The target is a MerR family transcriptional regulator from Oxalobacteraceae.

Target sequence: MNTDTTQWIILDDSSVCSAQHLIDVSGLSHAELERLIEAGTIVPVEQNAPPVTFSLRYVAIASTARRLRDDFELDVNGMVLALTLLRRIDEMEEQLAAARAQLGQITGTQA

Starting nanobody (VHH) binder, numbered sequentially along its chain: QVQLVESGGGLVQPGRSLRLSCAASGYRLIDNFLAWYRQAPGKQRELVASIDFQHNVLYADSVKGRFTISRDNGKNTVYLQMNSLKPEDTAVYYCNVIHNDYWGQGTQVTVSS

Co-folded model of the target and the binder:
Amino acid sequence: MNTDTTQWIILDDSSVCSAQHLIDVSGLSHAELERLIEAGTIVPVEQNAPPVTFSLRYVAIASTARRLRDDFELDVNGMVLALTLLRRIDEMEEQLAAARAQLGQITGTQA
Amino acid sequence: QVQLVESGGGLVQPGRSLRLSCAASGYRLIDNFLAWYRQAPGKQRELVASIDFQHNVLYADSVKGRFTISRDNGKNTVYLQMNSLKPEDTAVYYCNVIHNDYWGQGTQVTVSS
């Protein structure tokens, strides 16, 4: 489904992975991954369609969680908080960029 | 409409270098959590490198020390510098904006003598 659009990679086996794959490549434990899934920090593609699969983007997220766990001696709740804050920061950066683009259009036309 | 465009791929000999670029239209990439993945024929797409808003980087073991992810805030672009290329690096390389799950179409890298 990667024909001419970048918005969505959907249901292509090459763009999803198993929970075991996330564990294997990230270094998180099975229990840690289950807690991140339960907390909604890592969300399966389709929760009610076995086998449960995840977007490959979560390889990077899970690996980051493991690094933060190790660097800051976090427990699972700390990892959930850290990943939630990272997502929020990314959202805020998007909002700031959009606001700056809007402002640049206004100021650019005022010359 | 958001589009991610990877570029900089090509055919190169082993031991050479390439620099891949990931640029967006309609979206500001600066300080996003971004990743490069690659997919060789018949294989699952695998993580190559990622960079977060704090500029912390992760690399796959197979590329550590040879590849460098970086960004240029002024150009709204993220790069993957690939040095000491090996035939095993042959793949289509994809850029991913992680939190929005945006993907590009990919750029082919072929390392062959």

All structures here were modeled, so every effect on binding is a prediction and not a measurement.

## Variant 1: D31S

Swapped into the parent sequence (the best design so far), D31S impaired predicted binding. D31, in the binder's CDR1, had rested against target E93 despite their like charges. Removing that repulsion might have been expected to help, but the serine variant had no reliable pose, leaving the decline unexplained.

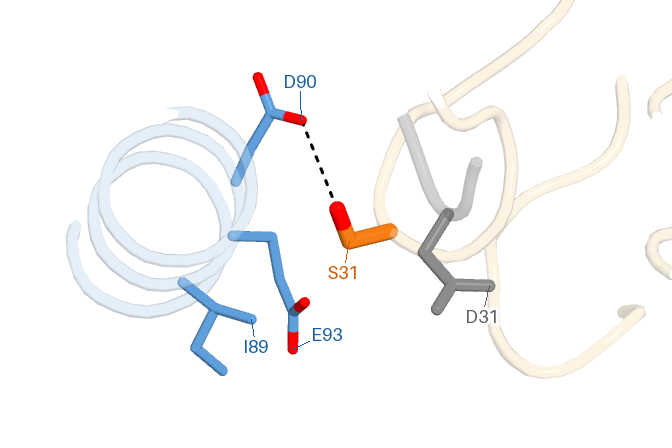
D31S near target I89, D90 and E93, with the old side chain gray, the new one orange and target residues blue. In every panel, a dashed line is a polar contact in that particular model; the text goes by what most predictions agree on, which may be fewer bonds.

## Variant 2: F33G+D101E

The F33G+D101E variant's predicted affinity decreased sharply. Binder F33, in CDR1, had covered target A60, I61 and T64, while D101, in CDR3, hydrogen-bonded to target S55 and lay against R57. No dependable complex emerged. Glycine removed a hydrophobic ring and glutamate lengthened an acid that was already well placed, so either could have been responsible.

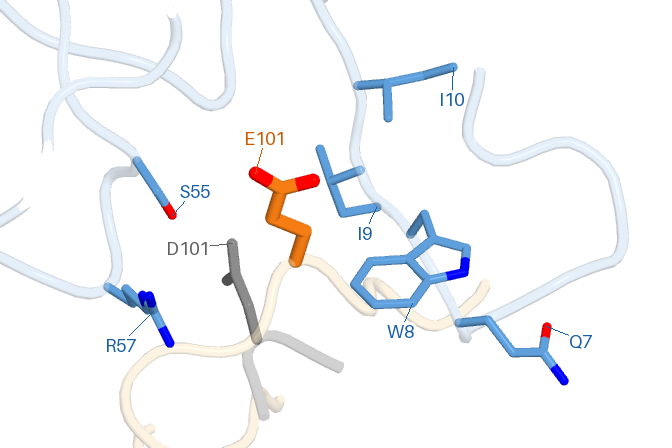
D101E laid onto the earlier design's pose, with target Q7, W8, I9, I10, S55 and R57.

## Variant 3: F33R+D101E

The binder carrying F33R+D101E fell far below the parent sequence in predicted binding. Its pose was also uncertain. Arginine restored bulk at binder position 33, but a charged group would likely suit the nonpolar surface of target A60 and I61 poorly. Because D101E was again present, neither edit could be blamed alone.

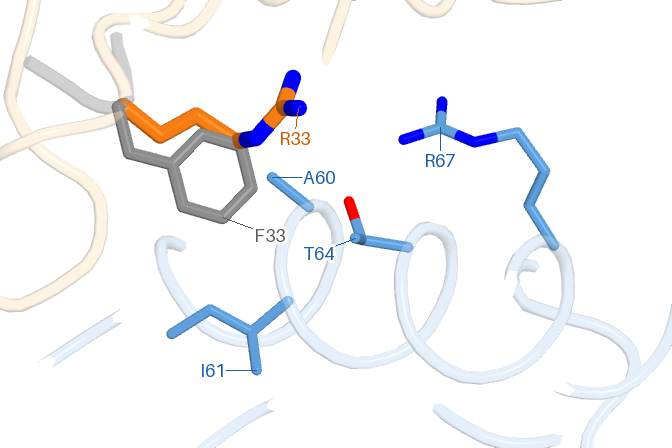
F33R laid onto the earlier design's pose, with target A60, I61, T64 and R67.

## Variant 4: Y27H

Once Y27H was made, the predicted interaction was severely undermined. The CDR1 tyrosine had both leaned on target E94 and hydrogen-bonded to it. The shorter histidine may have been unable to do the same, although no trustworthy pose was available to show this.

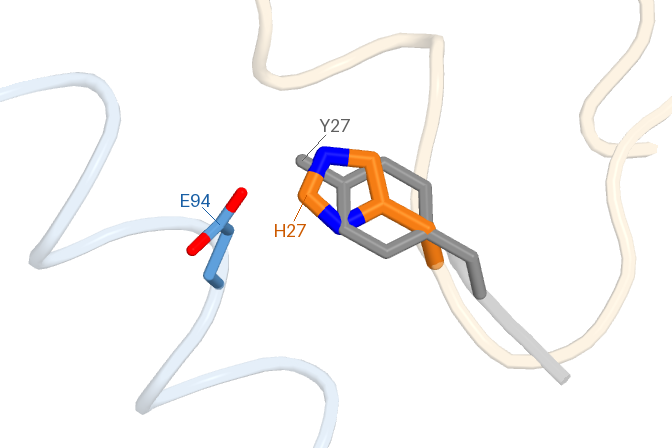
Y27H laid onto the earlier design's pose, with target E94.

## Variant 5: F53V

Introduced into the parent sequence, F53V boosted predicted binding. The CDR2 phenylalanine had sat against target L86 and I89. Valine kept that contact and also reached target D90, while binder F33 lost touch with target T64. A compact hydrophobic side chain may have settled more easily against this helical surface. F53V was carried forward.

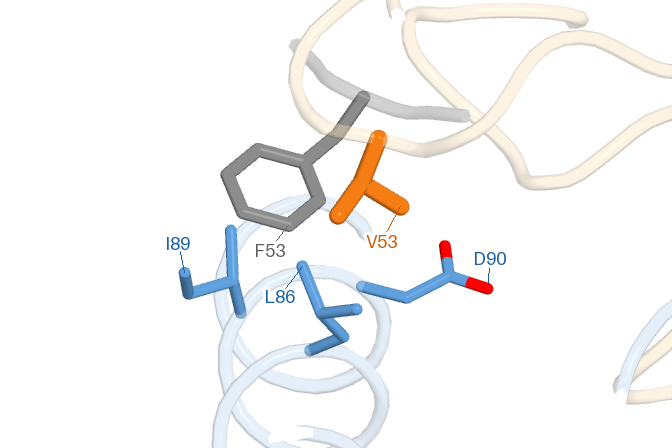
F53V with target L86, I89 and D90.

## Variant 6: R28T+N32K+H99W

The R28T+N32K+H99W variant's predicted affinity increased. In CDR1, neither arginine nor threonine at position 28 made a lasting contact, while K32 turned the asparagine's hydrogen bonds with target D90 and E94 into salt bridges. In CDR3, W99 retained the histidine's backbone hydrogen bond to target R57 and its packing on R87 and D90, and extended to I61 and L86.

Binder V53 meanwhile came away from the target. Complementary charge and broader hydrophobic coverage were both plausible sources of the gain, but no edit was isolated. All three entered the parent sequence.

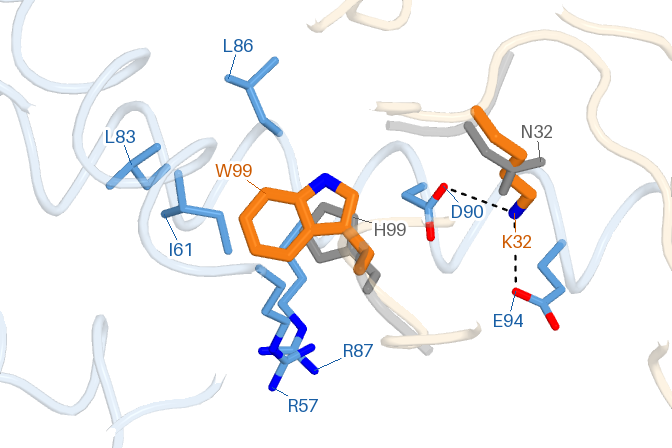
H99W and N32K with target R57, I61, L83, L86, R87, D90 and E94.

## Variant 7: Y27S+F33P+W99E

With Y27S+F33P+W99E, the binder greatly underperformed the parent sequence in predicted binding. Binder Y27 had by then only grazed target E94, but F33 covered target A60 and T64, and W99 spanned I61, L86, R87 and D90. The variant could not be placed reliably. It lost aromatic rings at every edited site and put an acid where it might repel target D90, so several causes were possible.

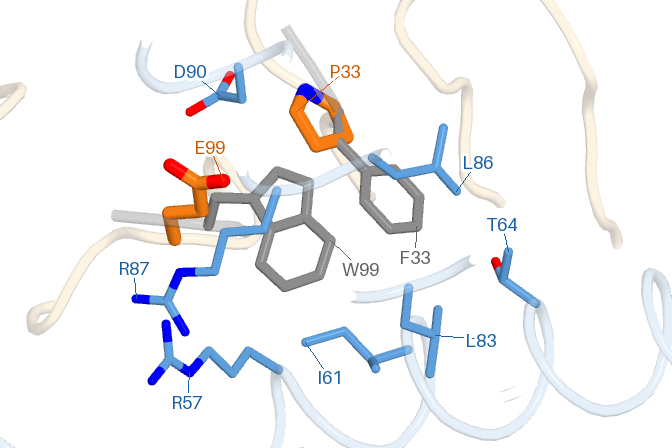
W99E and F33P laid onto the earlier design's pose, with target R57, I61, T64, L83, L86, R87 and D90.

## Variant 8: I98P

After I98P was made, the modeled interaction was strengthened. Like isoleucine, the CDR3 proline lay against target A60 and I61 and made a backbone hydrogen bond to R57. The contacts changed elsewhere: binder T28 reached target A97, K32 gained packing and a backbone hydrogen bond at target D90, and W99 left target L86. Proline may have stiffened the loop in a favorable shape. I98P was retained.

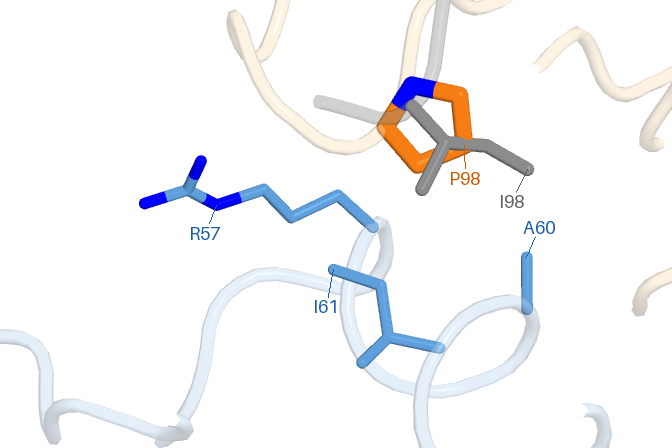
I98P with target R57, A60 and I61.

## Variant 9: N96Y+P98D

Placed in the parent sequence, N96Y+P98D badly impaired predicted binding. Binder N96, in CDR3, had only brushed target R57, whereas P98 sat directly on target A60 and I61. With no convincing pose, the cause remained open: aspartate could have buried a charge on that nonpolar patch, or tyrosine could have crowded the loop.

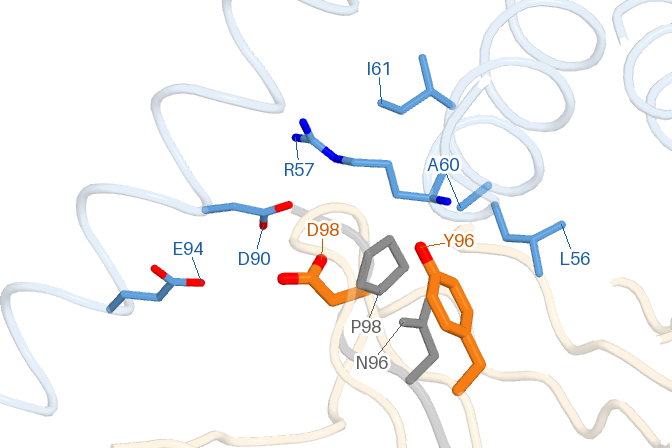
P98D and N96Y with target L56, R57, A60, I61, D90 and E94.

## Variant 10: W99A

The W99A variant's predicted affinity dropped steeply. The binder's tryptophan had bridged target T41, I61, L83, R87 and D90, and the alanine variant gave no reliable pose. Alanine could in principle still make the backbone hydrogen bond to target R57, so this single edit pointed to the ring's coverage as the important feature.

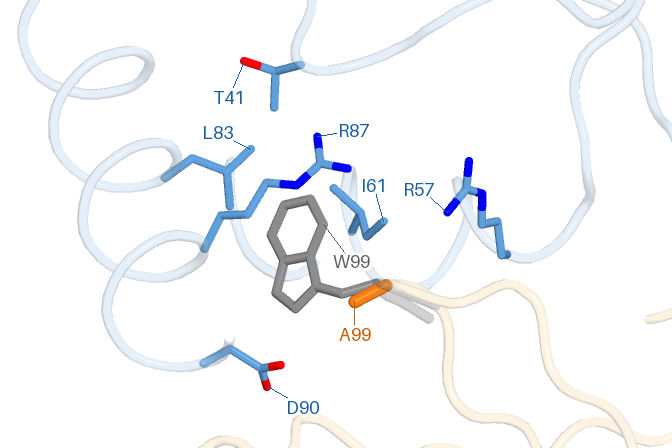
W99A laid onto the earlier design's pose, with target T41, R57, I61, L83, R87 and D90.

## Variant 11: D31S+L58S

The binder carrying D31S+L58S roughly matched the parent sequence in predicted binding. Serine 31 removed the like-charge pairing with target E93 and only skimmed D90 and E93. In CDR2, L58 had lain against target S63 and R67, whereas serine scarcely reached R67. Both sites seemed tolerant unless their effects canceled, and the earlier D31S penalty may have depended on its background. Neither edit was kept.

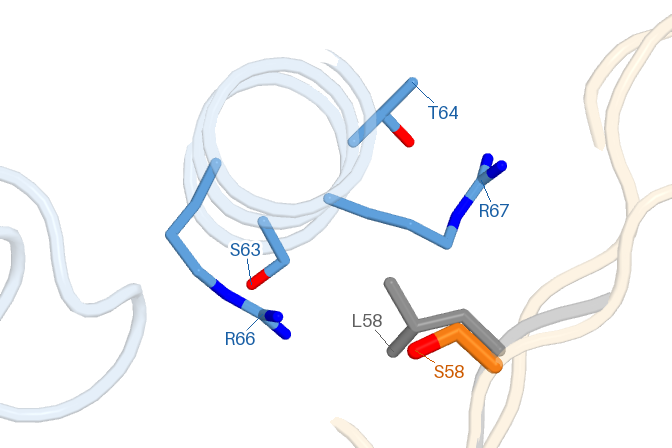
L58S with target S63, T64, R66 and R67.

## Variant 12: D52S+L58I

Once D52S+L58I was made, the predicted interaction was essentially preserved. In CDR2, serine gave up the salt bridge from D52 to target R67 and found no stable partner. Isoleucine 58 packed against target S63 and T64, where leucine had met S63 and R67. The salt bridge was apparently dispensable, or the new packing made up for it. The parent sequence was unchanged.

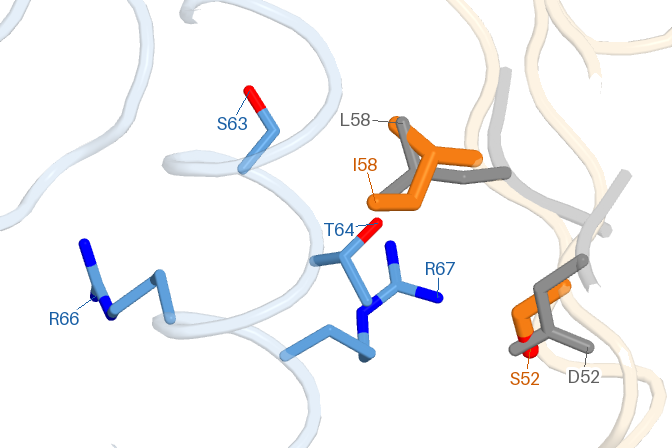
L58I and D52S with target S63, T64, R66 and R67.

## Variant 13: D31R

Swapped into the parent sequence, D31R did not appreciably alter predicted binding. Arginine replaced the binder's like-charge pairing with target E93 by packing and a salt bridge. Such a pair may earn little if it remains exposed to water, which competes for both charges. The edit was not adopted.

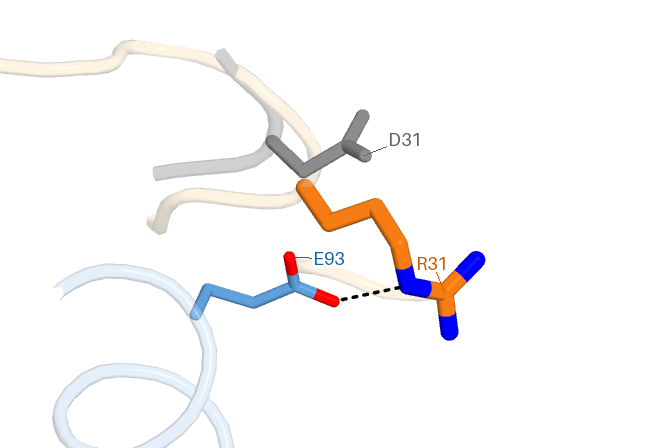
D31R with target E93.

## Variant 14: F33Y

The F33Y variant's predicted affinity was maintained. Tyrosine kept the phenylalanine's packing on target A60 and I61 and its backbone hydrogen bond to D90. It added hydrogen bonds to target T64 and the backbone of A60 and I61, while binder P98 lost contact with A60. The new bonds may only have repaid the cost of taking a hydroxyl out of water. F33 stayed.

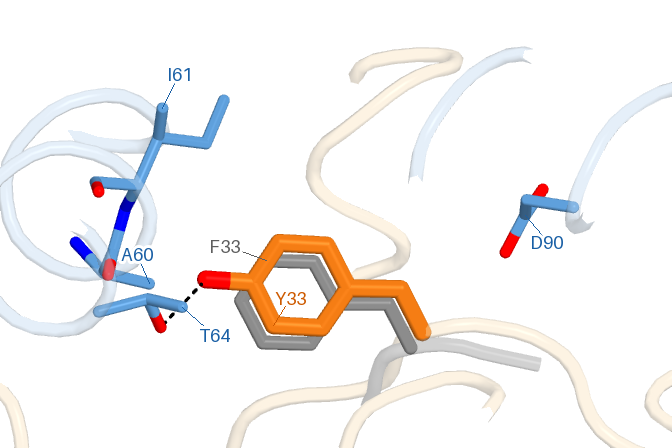
F33Y with target A60, I61, T64 and D90.

## Variant 15: F33L

Carrying F33L, the binder substantially underperformed the parent sequence in predicted binding. Leucine still touched target A60 and I61, but the backbone hydrogen bond to D90 disappeared. Binder T28 also left target A97, and K32 lost its packing and backbone hydrogen bond at target D90. Together with the tolerance for tyrosine, this suggested that an aromatic ring helped hold CDR1 against the target in a way that hydrophobicity alone could not.

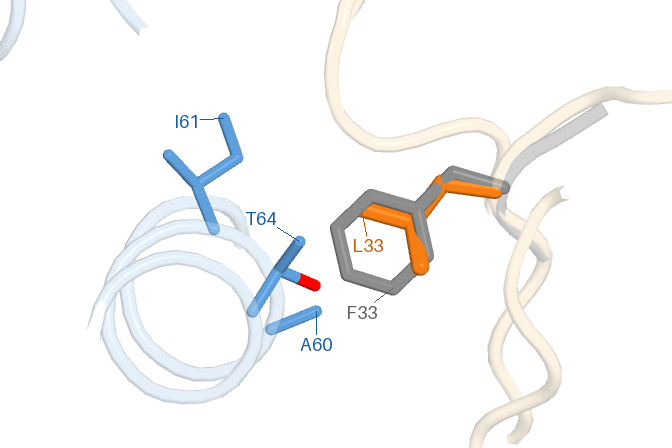
F33L with target A60, I61 and T64, the old binder laid onto the new pose.

## Variant 16: P98F

With P98F in place, the modeled interaction was heavily undermined. The binder's proline had fitted against target A60 and I61 while its backbone bonded to R57, and the phenylalanine variant yielded no credible pose. Since isoleucine had also been accommodated here, a large ring probably exceeded the available room.

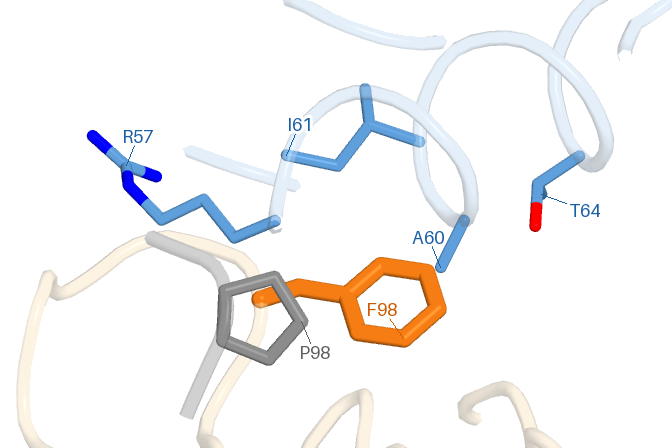
P98F with target R57, A60, I61 and T64.

## Variant 17: W99Y

Introduced into the parent sequence, W99Y left predicted binding about the same. Tyrosine kept the backbone hydrogen bond to target R57 and the packing on I61, R87 and D90, but not on T41 or L83. Binder V53 regained target L86 and D90, while P98 lost target A60. Unlike alanine, a somewhat smaller aromatic ring seemed to cover enough of the site. W99 remained.

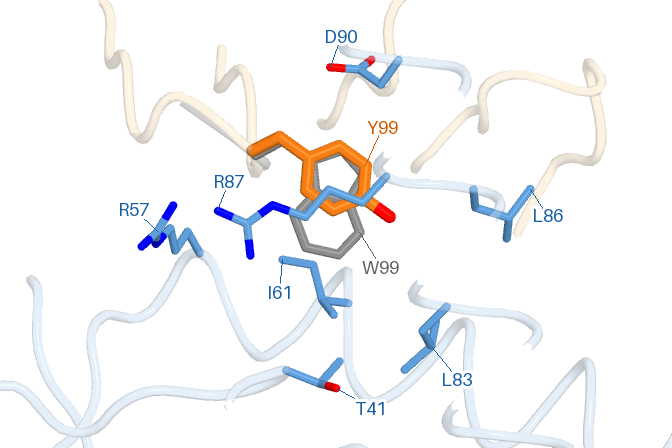
W99Y with target T41, R57, I61, L83, L86, R87 and D90.

## Variant 18: D52L+L58D

The D52L+L58D variant's predicted affinity rose. The edits exchanged roles within CDR2: L52 gave up the salt bridge to target R67 and packed against T64 and L86, while D58 took over that bridge and left S63. Binder T28 gained packing on target E94, and K32 on E93 and E94, although K32 lost its salt bridge to D90.

The exchange plausibly added hydrophobic contact while still giving target R67 an acidic partner. Neither edit was tried alone, and both were carried forward.

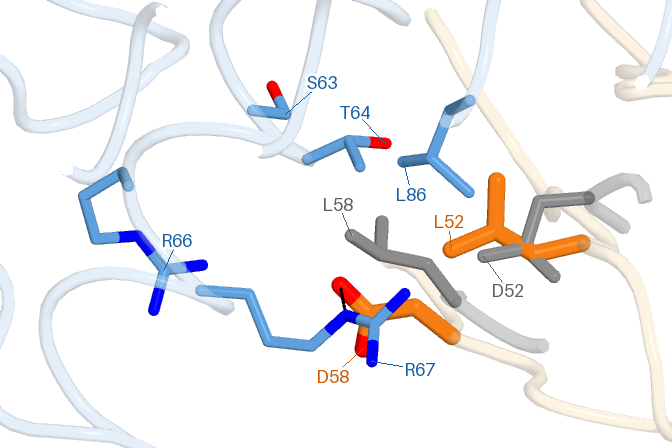
L58D and D52L with target S63, T64, R66, R67 and L86.

## Variant 19: L52I+P98M

The binder carrying L52I+P98M underperformed the parent sequence in predicted binding. Isoleucine 52 only grazed target T64, R67 and L86, where leucine had packed against T64 and L86. Methionine 98 stayed on target A60 and I61 but lost proline's backbone hydrogen bond to R57.

CDR1 also shifted: binder K32 regained its salt bridge to target D90 and F33 gained packing on L86 and D90, while the packing of T28 and K32 around target E93 and E94 was lost. Either a poorer fit at position 52 or a looser CDR3 could have explained the decline.

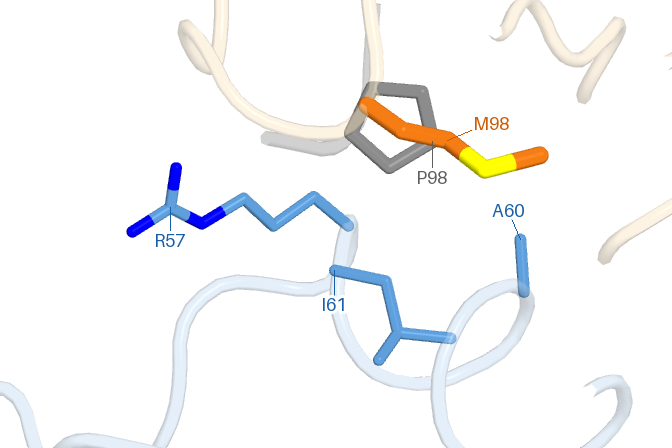
P98M with target R57, A60 and I61.

## The resulting design

The best design was variant 18, which carried R28T+N32K+D52L+F53V+L58D+H99W+I98P. Its predicted binding was far better than that of the starting design, and its interface was modeled with confidence.

Final sequence: QVQLVESGGGLVQPGRSLRLSCAASGYTLIDKFLAWYRQAPGKQRELVASILVQHNVDYADSVKGRFTISRDNGKNTVYLQMNSLKPEDTAVYYCNVPWNDYWGQGTQVTVSS

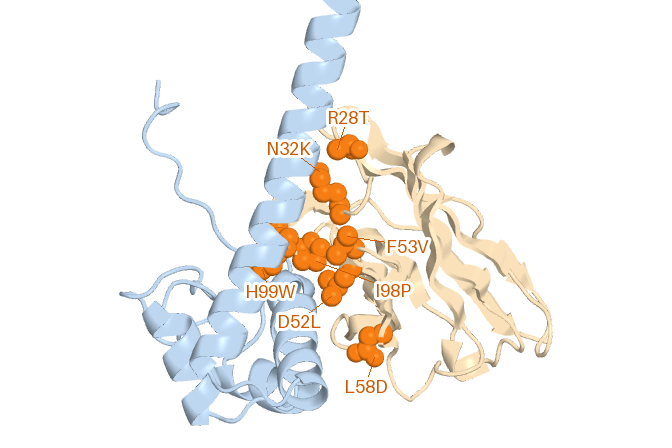
The whole final complex, with the target pale blue, the binder pale orange and side chains that differ from the start shown as orange spheres.

## What this target wants

The predictions favored close-fitting coverage of the helical surface around target A60 and I61. Binder position 33 needed an aromatic ring, phenylalanine or tyrosine. Position 98 did best as a compact proline that kept the backbone hydrogen bond to target R57. Position 99 suited tryptophan or tyrosine, reaching from target I61 to R87 and D90.

Around that core, the favored design paired binder K32 with target E94, D58 with target R67, and D101 with target S55 and R57, and laid L52 against target T64 and L86. Support for these choices came only from combined edits. Valine was preferred to phenylalanine at binder position 53, although its contacts did not persist. The binder's framework residues Y37, R45, L47 and W103 covered the stretch from target L56 to A60 and were never varied.

The predictions argued against leucine at binder position 33, phenylalanine at 98, alanine at 99 and histidine at 27. Charged residues at 33, 98 or 99 also accompanied large losses, though always alongside other edits. Extra polar contacts from R31 or Y33 brought no predicted gain, suggesting that the fit of the core mattered more than additional bonds.